A single tryptophan, the only one in the target, sits on a helix in the site this antibody Fv covers. The target is a Cro/C1-type helix-turn-helix DNA-binding domain-containing protein from Sphingobacteriaceae. Every structure and binding outcome here is a computed prediction, with no measurement behind it.

Target sequence: MPPQYIDRDSLSKVREKLWAASQNKGITLEDIQDRTNFSYSQVYRIVRGKNNISVSHVMEVCRALELQPSQVFNFDIEIPKFSPLRKDLKGNSSKKK

Starting Fv: VH: QVQLQESGPGLVKPSQTLSLTCTVSAYSITSVDFWNWIRQHPGKGLEWIGYIDNAGNTRYNPSLKSRVTISRDTSKNQFSLKLSSVTAADTAVYYCARATVTSSLLSWGQGTTLTVSS VL: DIQMTQSPSSLSASVGDRVTITCRASQNVDEFLAWYQQKPGKVPKPLIYSADDLQSGVPSRFSGSGSGTDFTLTISSLQPEDVATYFCHQDFHMRMTFGAGTKLELK

In silico complex, binder last:
């Protein structure tokens, strides 16, 4: 099977937000388990692990934490330099005066 | 850079309560982290005692749970360990240490030796 | 309670040797394993977290591998300053336990 892409830095930021909400709201990992019907181990891996988590799992944990996803995904990412767009490789549909 | 420093009496008599304090500087103990106590017996490995987290929740080593209380004083940026009914087996170097959500014990205090002796 | 078994308990090696230290958990700990270095008279220093992630400032000759129950710390080319005791540590479900340590000495 091909290796799965993992953005560990972004996942770490997401996980820090989830953990902070859990601790500050007093909603324990056991409470998240009860509210999501995920196993405790699955909740633990979502909050503290380093592997990919599906957006669906993040949303369900957000619901359990009474937290909006916008409070979790409010960080910048590095935007690399890319090769030119295909339209820019053709190069010449734009006119200059 | 976060710094942790243990303080306490150095010597405690059997059956008394050991009390240690960790003073944290350059970082708030109400930040999203776990504030741990760990000990190292002479010539032996490390033993985790417990933690208090940023919200004041505690978790303890089951083998010590009946004798351990970890507390904090956020106004002094300190957290403390009380271990009751001590015996010679509790003689150790005691460390406080910070763990984060995504990492293990990143920052350690210098350790303080505590001896239980008559 | 999850017990951590380190092997060997001690070893001697020469400068430039590849050194391998292992840690076995009595139950699955996923990737929640860390390695620490403790030099004589010093506090433990973090080396590896999450099984294979190198802590900032740690030389690249150190590496970690494994998941589940079997973990390895490797020093690719031993240096004199690597004389220390090495501990593994698991914190799965925030119930932390340590291995008994591996004492590494120079020949």
């Amino acid at each position: 099977m091909p290796p799965q892409y993992i953005d560990r830095d972004s996942l770490s930021k997401v996980r820090e937000k989830l953990w902070a909400a859990s601790q500050n709201k007093g909603i324990t990992l056991e409470d998240i388990q009860d509210r999501t019907n995920f196993s405790y181990s699955q909740v633990y891996r979502i909050v503290r692990g380093k592997n990919n988590i599906s957006v669906s799992h993040v949303m369900e944990v957000c619901r359990a934490l009474e937290l909006q996803p916008s409070q979790v995904f409010n960080f910048d990412i590095e935007i690399p330099k890319f090769s030119p767009l295909r339209k820019d490789l053709k190069g010449n549909s734009s006119k200059k005066k | 850079q976060v710094q942790l420093q243990e303080s306490g009496p150095g010597l405690v008599k059997p059956s008394q309560t050991l009390s240690l304090t960790c003073t944290v500087s350059a970082y708030s103990i109400t930040s999203v982290d776990f504030w741990n106590w760990i000990r190292q017996h002479p010539g032996k490995g490390l033993e985790w005692i417990g933690y208090i987290d940023n919200a004041g929740n505690t978790r303890y080593n089951p083998s010590l749970k009946s004798r351990v209380t970890i507390s904090r004083d956020t106004s002094k940026n300190q957290f403390s360990l009380k271990l009751s009914s001590v015996t010679a087996a509790d003689t150790a170097v005691y460390y406080c240490a910070r763990a984060t959500v995504t990492s293990s014990l990143l920052s350690w205090g210098q350790g303080t030796t505590l001896t239980v002796s008559s | 309670d999850i017990q951590m078994t380190q092997s060997p308990s001690s070893l001697s090696a020469s400068v430039g040797d590849r050194v391998t230290i292992t840690c076995r958990a009595s139950q699955n700990v996923d990737e929640f394993l860390a390695w620490y270095q403790q030099k004589p008279g010093k506090v433990p220093k973090p080396l590896i977290y999450s099984a294979d992630d190198l802590q900032s400032g740690v030389p690249s000759r150190f590496s970690g591998s494994g998941s589940g129950t079997d973990f390895t710390l490797t020093i690719s080319s031993l240096q004199p300053e690597d004389v220390a005791t090495y501990f593994c540590h698991q914190d799965f479900h925030m119930r932390m336990t340590f291995g008994a340590g591996t004492k590494l000495e120079l020949k």

Heavy-chain residues carry the prefix H:, light-chain residues L:, and target residues none. Numbering is sequential along each chain. Each trial mutates the parent sequence, meaning the best design so far.

## Trial 1: L:E31I

L:E31, in CDR-L1, lies against K50 in a target loop and hydrogen-bonds to its backbone. How should L:E31I rank against the parent sequence in binding?

Prediction: Above it, so the mutation is kept. Isoleucine gives up the hydrogen bond but still rests on K50, perhaps suiting the lysine's hydrocarbon stem. Elsewhere, H:V32 gains contact with E16, H:F34 with R48 and H:V101 with R15, while L:D52 loses R8 and L:H93 loses S41 and Y44. The benefit may therefore not be purely local.

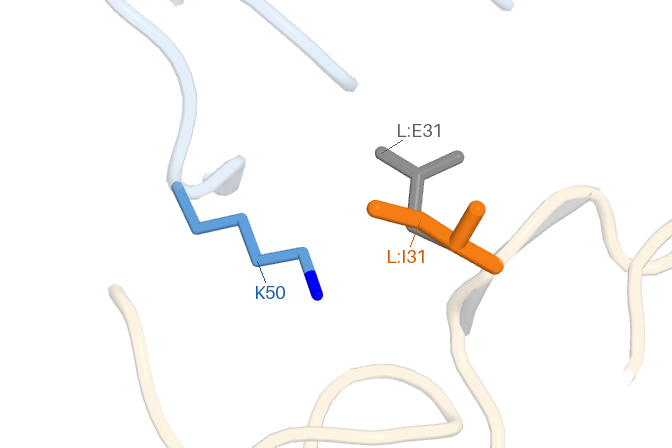
L:E31I beside K50, with the old binder laid onto the new pose; the old side chain is gray, the new one orange and the target blue. These views use one predicted model apiece and draw its polar contacts as dashes; the text follows the consensus of the predictions, so the two can differ.

## Trial 2: H:N54L

H:N54, in CDR-H2, only grazes W19, A20, Q23 and N24 along one helix. Is H:N54L beneficial, detrimental or neutral?

Prediction: Beneficial, and it joins the parent sequence. Leucine settles against A20 and Q23, and H:V32 gains a backbone hydrogen bond with W19. A nonpolar side chain probably covers the small alanine better than an amide does.

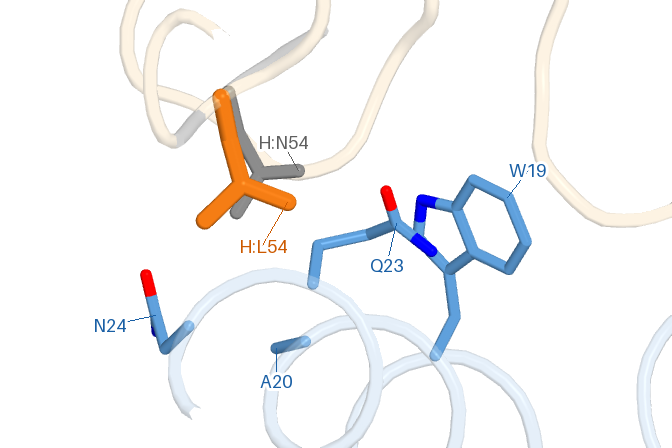
H:N54L with W19, A20, Q23 and N24.

## Trial 3: H:F34L, L:F32N, L:D91L

H:F34 (CDR-H1) contacts W19 and R48, and L:F32 (CDR-L1) contacts Y44, R45, R48 and G49. L:D91 (CDR-L3) forms a salt bridge with R48 and a backbone hydrogen bond with Y44. Are H:F34L, L:F32N and L:D91L together affinity-enhancing or affinity-reducing?

Prediction: Strongly reducing, with no reliable bound pose. Removing two rings and a counter-charge around R48 may explain it, though their shares cannot be separated.

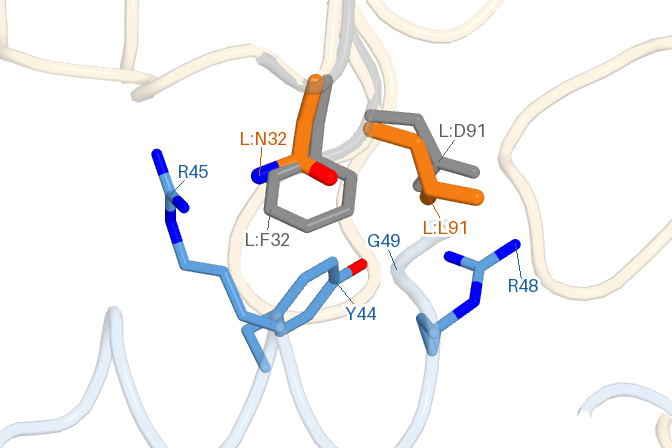
L:F32N and L:D91L laid onto the earlier design's pose, with Y44, R45, R48 and G49.

## Trial 4: H:D53N, L:D53S, L:M94D

H:D53 (CDR-H2) rests on Q23, and L:D53 (CDR-L2) forms salt bridges with R8 and K50. L:M94 (CDR-L3) contacts W19, L29, Y44 and R48, with a backbone hydrogen bond to Y44. What is the binding outcome of H:D53N, L:D53S and L:M94D?

Prediction: An improvement, and all three carry forward. H:N53 adds a hydrogen bond to Q23, L:S53 makes one to K50, and L:D94 merely brushes Y44. The amide may suit Q23, but no single mutation can take the credit. With so much packing and salt bridging lost, the contacts explain the gain poorly.

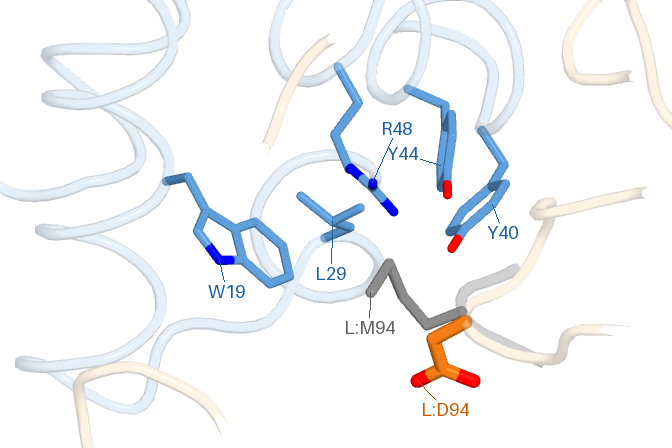
L:M94D with W19, L29, Y40, Y44 and R48.

## Trial 5: H:F34E, H:N53Y, H:N57R

H:F34 lies against W19 and R48, while H:N53 and H:N57, both in CDR-H2, hydrogen-bond to Q23. In which direction do H:F34E, H:N53Y and H:N57R move binding?

Prediction: Sharply downward, and no dependable complex emerges. The partners of W19 and Q23 change at once, so this trial alone cannot locate the damage.

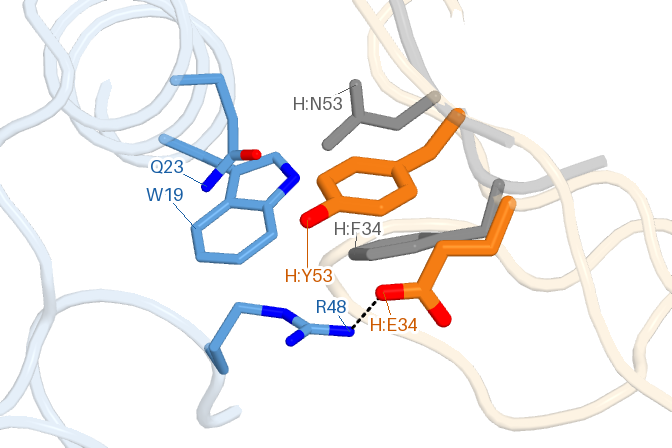
H:N53Y and H:F34E with W19, Q23 and R48.

## Trial 6: H:N57R, H:R59N, L:H93R

H:N57 hydrogen-bonds to Q23, H:R59 (CDR-H2) has no lasting target contact, and L:H93 (CDR-L3) leans on Y40. Should we expect H:N57R, H:R59N and L:H93R to boost binding?

Prediction: No, expect little change, and the parent sequence stays. H:R57 skims Q23 and G26, H:N59 stays clear of the target, and L:R93 still meets Y40. These positions may be tolerant, or their effects may cancel.

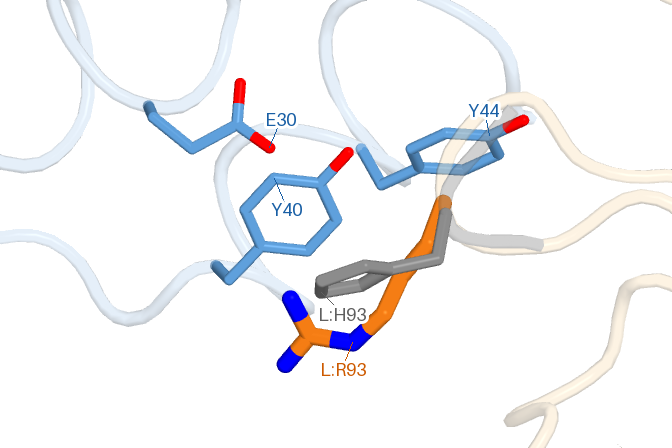
L:H93R with E30, Y40 and Y44.

## Trial 7: H:F34E

The ring of H:F34 touches both W19 and R48. Where should H:F34E alone rank against the parent sequence?

Prediction: Far below it. Glutamate forms a salt bridge with R48 but loses W19, while H:A55 and H:N57 let go of Q23. A charge pair apparently cannot replace a ring that packs against both tryptophan and arginine.

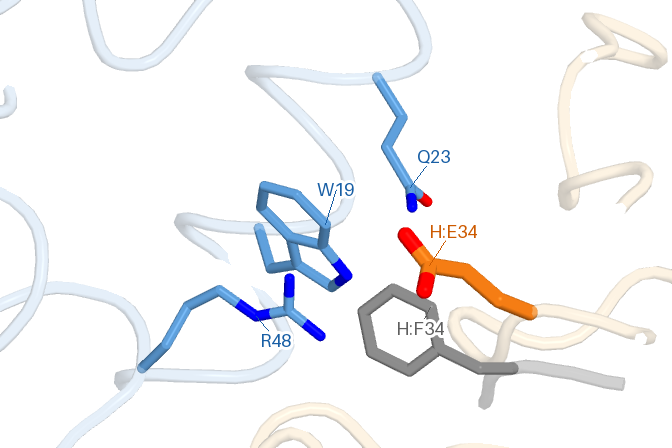
H:F34E with W19, Q23 and R48.

## Trial 8: H:N53Y

H:N53 sits against Q23 and hydrogen-bonds to it. Which label fits H:N53Y alone: beneficial, detrimental or neutral?

Prediction: Highly detrimental. Tyrosine keeps both interactions and even reaches W19, but H:V32 loses A20, and H:A55 and H:N57 lose Q23. The larger side chain probably pushes its neighbours off the helix.

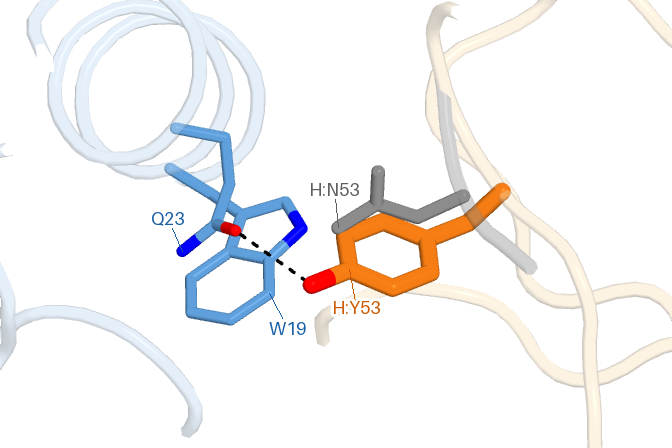
H:N53Y with W19 and Q23.

## Trial 9: H:F34E, H:N57K, L:F32Y

H:F34 contacts W19 and R48, H:N57 hydrogen-bonds to Q23, and L:F32 covers Y44, R45 and G49. Do H:F34E, H:N57K and L:F32Y enhance or reduce affinity?

Prediction: They reduce it greatly, leaving the binding pose uncertain. H:F34E is enough for a large predicted loss, so little can be learned about the other two.

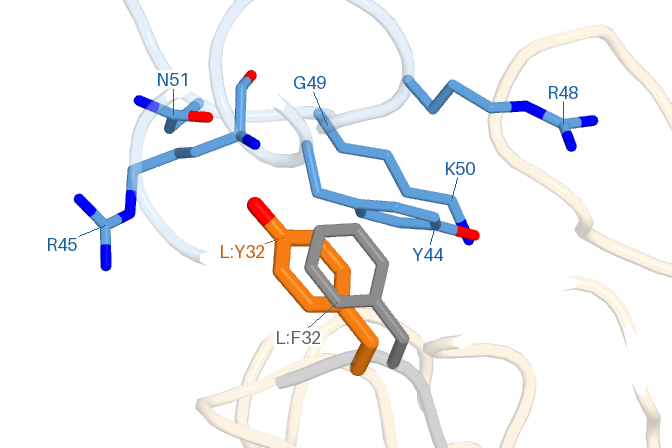
L:F32Y with Y44, R45, R48, G49, K50 and N51.

## Trial 10: H:N57R

H:N57 contributes a hydrogen bond to Q23. What does H:N57R do to binding on its own?

Prediction: No meaningful shift, so it is not adopted. Arginine lies along Q23 and hydrogen-bonds to its backbone, plausibly exchanging one polar contact for another of similar worth.

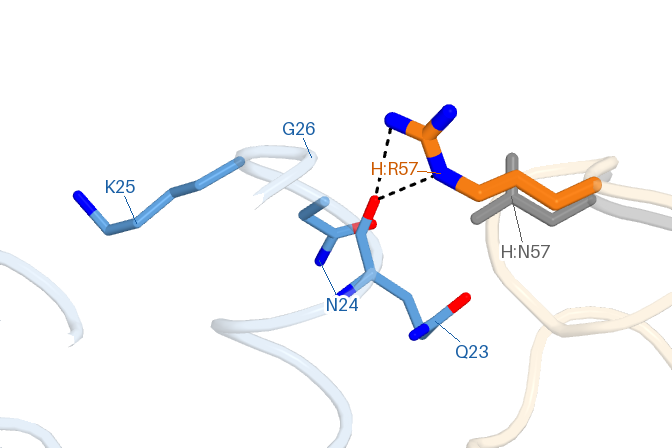
H:N57R with Q23, N24, K25 and G26.

## Trial 11: L:H93R

L:H93 touches only Y40. Which way does binding move with L:H93R alone?

Prediction: Neither way, and the histidine stays. Arginine keeps the Y40 contact. Both side chains have flat groups that can lie against an aromatic ring, which may make them interchangeable here.

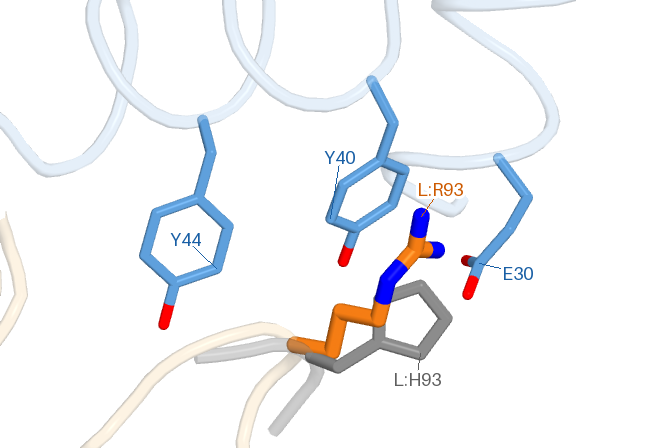
L:H93R with E30, Y40 and Y44.

## Trial 12: H:R59N

H:R59 has no persistent partner on the target. Is H:R59N alone likely to boost binding?

Prediction: No, expect about the same, so the parent sequence stands. Asparagine finds no partner either. With all three mutations of trial 6 now predicted neutral singly, tolerance explains that result better than cancellation.

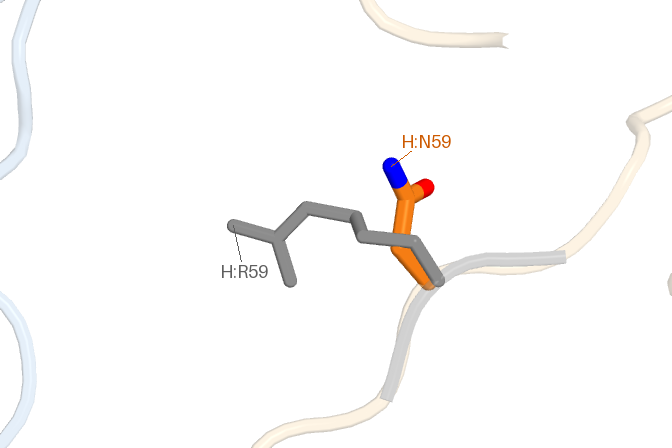
H:R59N, with no target residue close enough to be drawn.

## Trial 13: L:F92L

L:F92, in CDR-L3, spans Y40, S41 and Y44 on one helix. How should L:F92L rank against the parent sequence?

Prediction: Far below it. Leucine still reaches both tyrosines but loses S41. The contact change is small for such a drop, which suggests that the breadth and aromatic character of the ring matter beyond hydrophobicity.

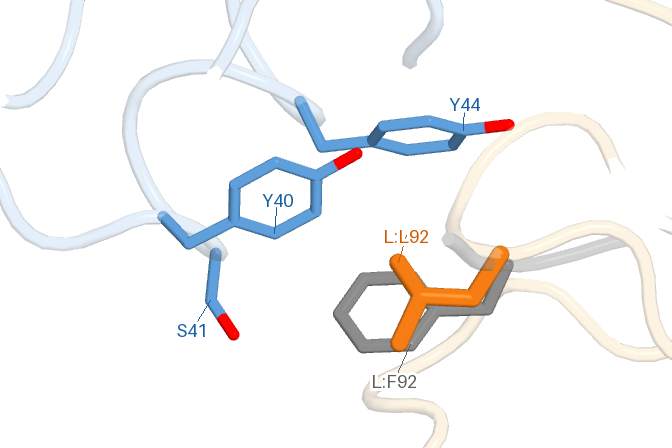
L:F92L with Y40, S41 and Y44.

## Trial 14: H:N57Y

The amide of H:N57 hydrogen-bonds to Q23. Would you call H:N57Y beneficial, detrimental or neutral?

Prediction: Detrimental. Tyrosine rests on Q23 without a hydrogen bond. Arginine, also large, keeps one as a single mutation and is tolerated, so polar pairing or flexibility seems to matter more than size.

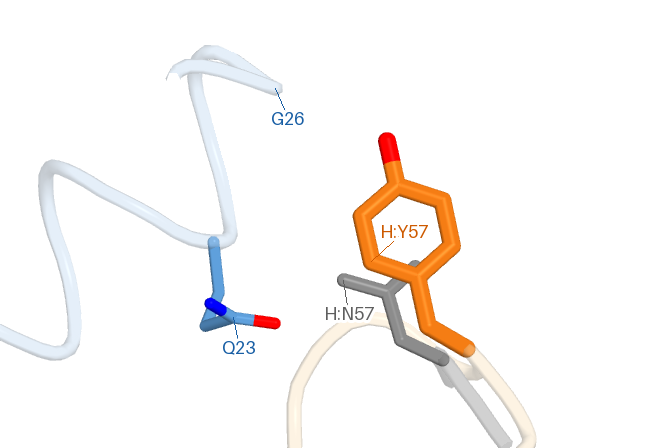
H:N57Y with Q23 and G26.

## Trial 15: H:V101Y

H:V101, in CDR-H3, nestles among R15, E16, W19 and R48, with a backbone hydrogen bond to R48. Is H:V101Y affinity-enhancing or affinity-reducing?

Prediction: Strongly reducing. Tyrosine retains all those contacts, and H:S103 gains a hydrogen bond to R48, yet H:A55 and H:N57 lose Q23. The ring may be too bulky for this hollow, shifting the heavy chain.

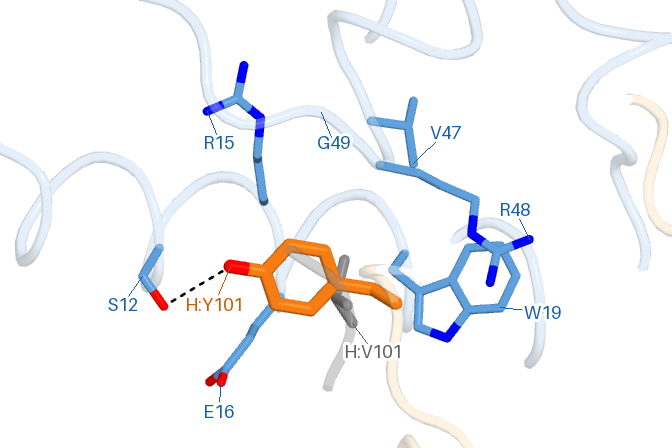
H:V101Y with S12, R15, E16, W19, V47, R48 and G49.

## Trial 16: H:F34Y, H:L54S, L:D52E

H:F34 contacts W19 and R48, H:L54 covers A20 and Q23, and L:D52 (CDR-L2) forms a salt bridge with K50. How does binding fare with H:F34Y, H:L54S and L:D52E?

Prediction: A large reduction. H:Y34 makes only glancing contact with W19 and R48, neither H:S54 nor L:E52 holds onto the target, and H:V32 loses W19 and A20. The heavy chain seems to loosen from that helix, though no one mutation can be blamed.

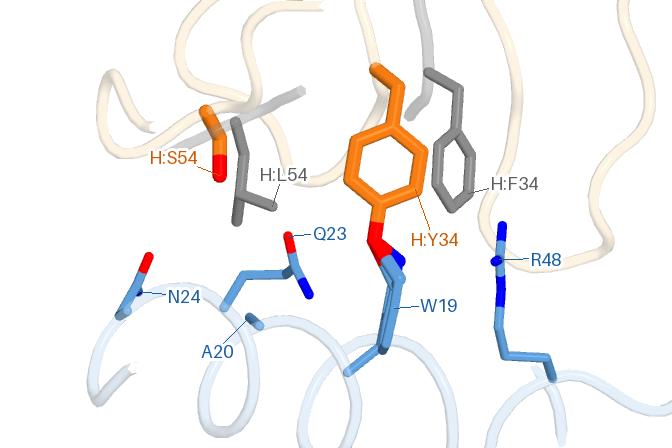
H:F34Y and H:L54S with W19, A20, Q23, N24 and R48.

## Trial 17: H:V101L, H:S103D, L:F92S

H:V101 sits among R15, E16, W19 and R48, H:S103 (CDR-H3) just brushes R48, and L:F92 spans Y40, S41 and Y44. In which direction do H:V101L, H:S103D and L:F92S take binding?

Prediction: Steeply downward, with no trustworthy pose. Losing the L:F92 ring and enlarging H:V101 both echo earlier predicted losses, but none of these mutations is tested alone.

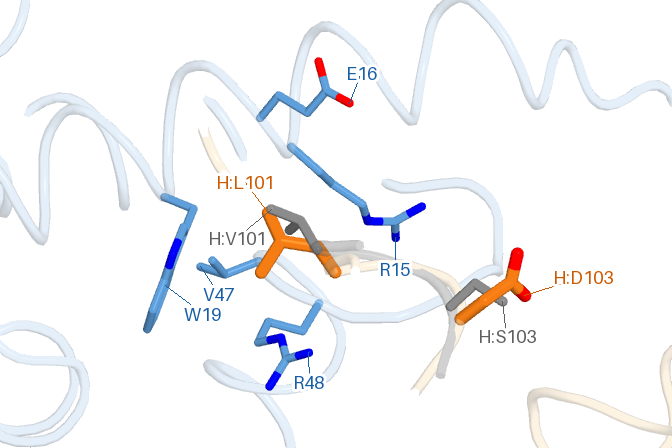
H:V101L and H:S103D laid onto the earlier design's pose, with R15, E16, W19, V47 and R48.

## What the target wants

The best design comes from trial 4 and carries L:E31I, H:N54L, H:D53N, L:D53S and L:M94D. It is predicted to bind far better than the starting Fv, with moderate confidence in the modelled interface.

Final Fv: VH: QVQLQESGPGLVKPSQTLSLTCTVSAYSITSVDFWNWIRQHPGKGLEWIGYINLAGNTRYNPSLKSRVTISRDTSKNQFSLKLSSVTAADTAVYYCARATVTSSLLSWGQGTTLTVSS VL: DIQMTQSPSSLSASVGDRVTITCRASQNVDIFLAWYQQKPGKVPKPLIYSADSLQSGVPSRFSGSGSGTDFTLTISSLQPEDVATYFCHQDFHDRMTFGAGTKLELK

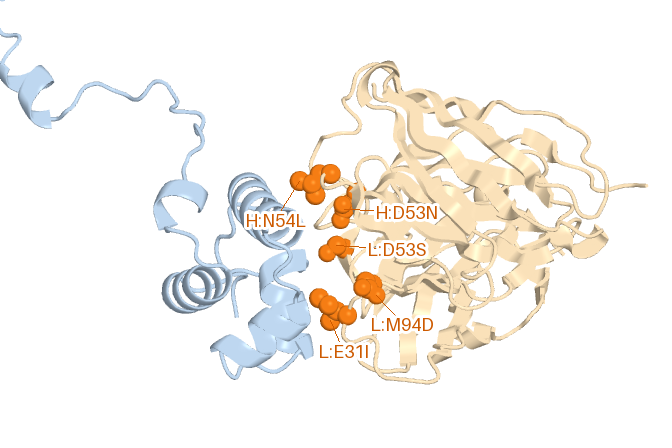
The final complex, with the target pale blue, the binder pale orange and side chains that differ from the start as orange spheres.

The predictions favor close-fitting nonpolar side chains at the core: phenylalanine at H:34 and a compact valine at H:101 against W19 and R48, and phenylalanine at L:92 across Y40, S41 and Y44. L:F32 on Y44 and the salt bridges from L:D91 to R48 and L:D52 to K50 also look worth keeping, though they are only ever changed in combination.

Around that core, the predictions favor isoleucine at L:31 against K50 and leucine at H:54 over A20. Q23 appears to prefer a small polar residue at H:53 and a hydrogen-bonding partner, asparagine or arginine, at H:57. L:S53 and L:D94 are supported only as part of a group, while H:59 and L:93 tolerate the substitutions tried.

The changes to avoid, on these predictions, are glutamate at H:34, leucine in place of the ring at L:92, and tyrosine at H:53, H:57 or H:101. A new salt bridge or a larger side chain is a poor trade when it costs the contacts around it.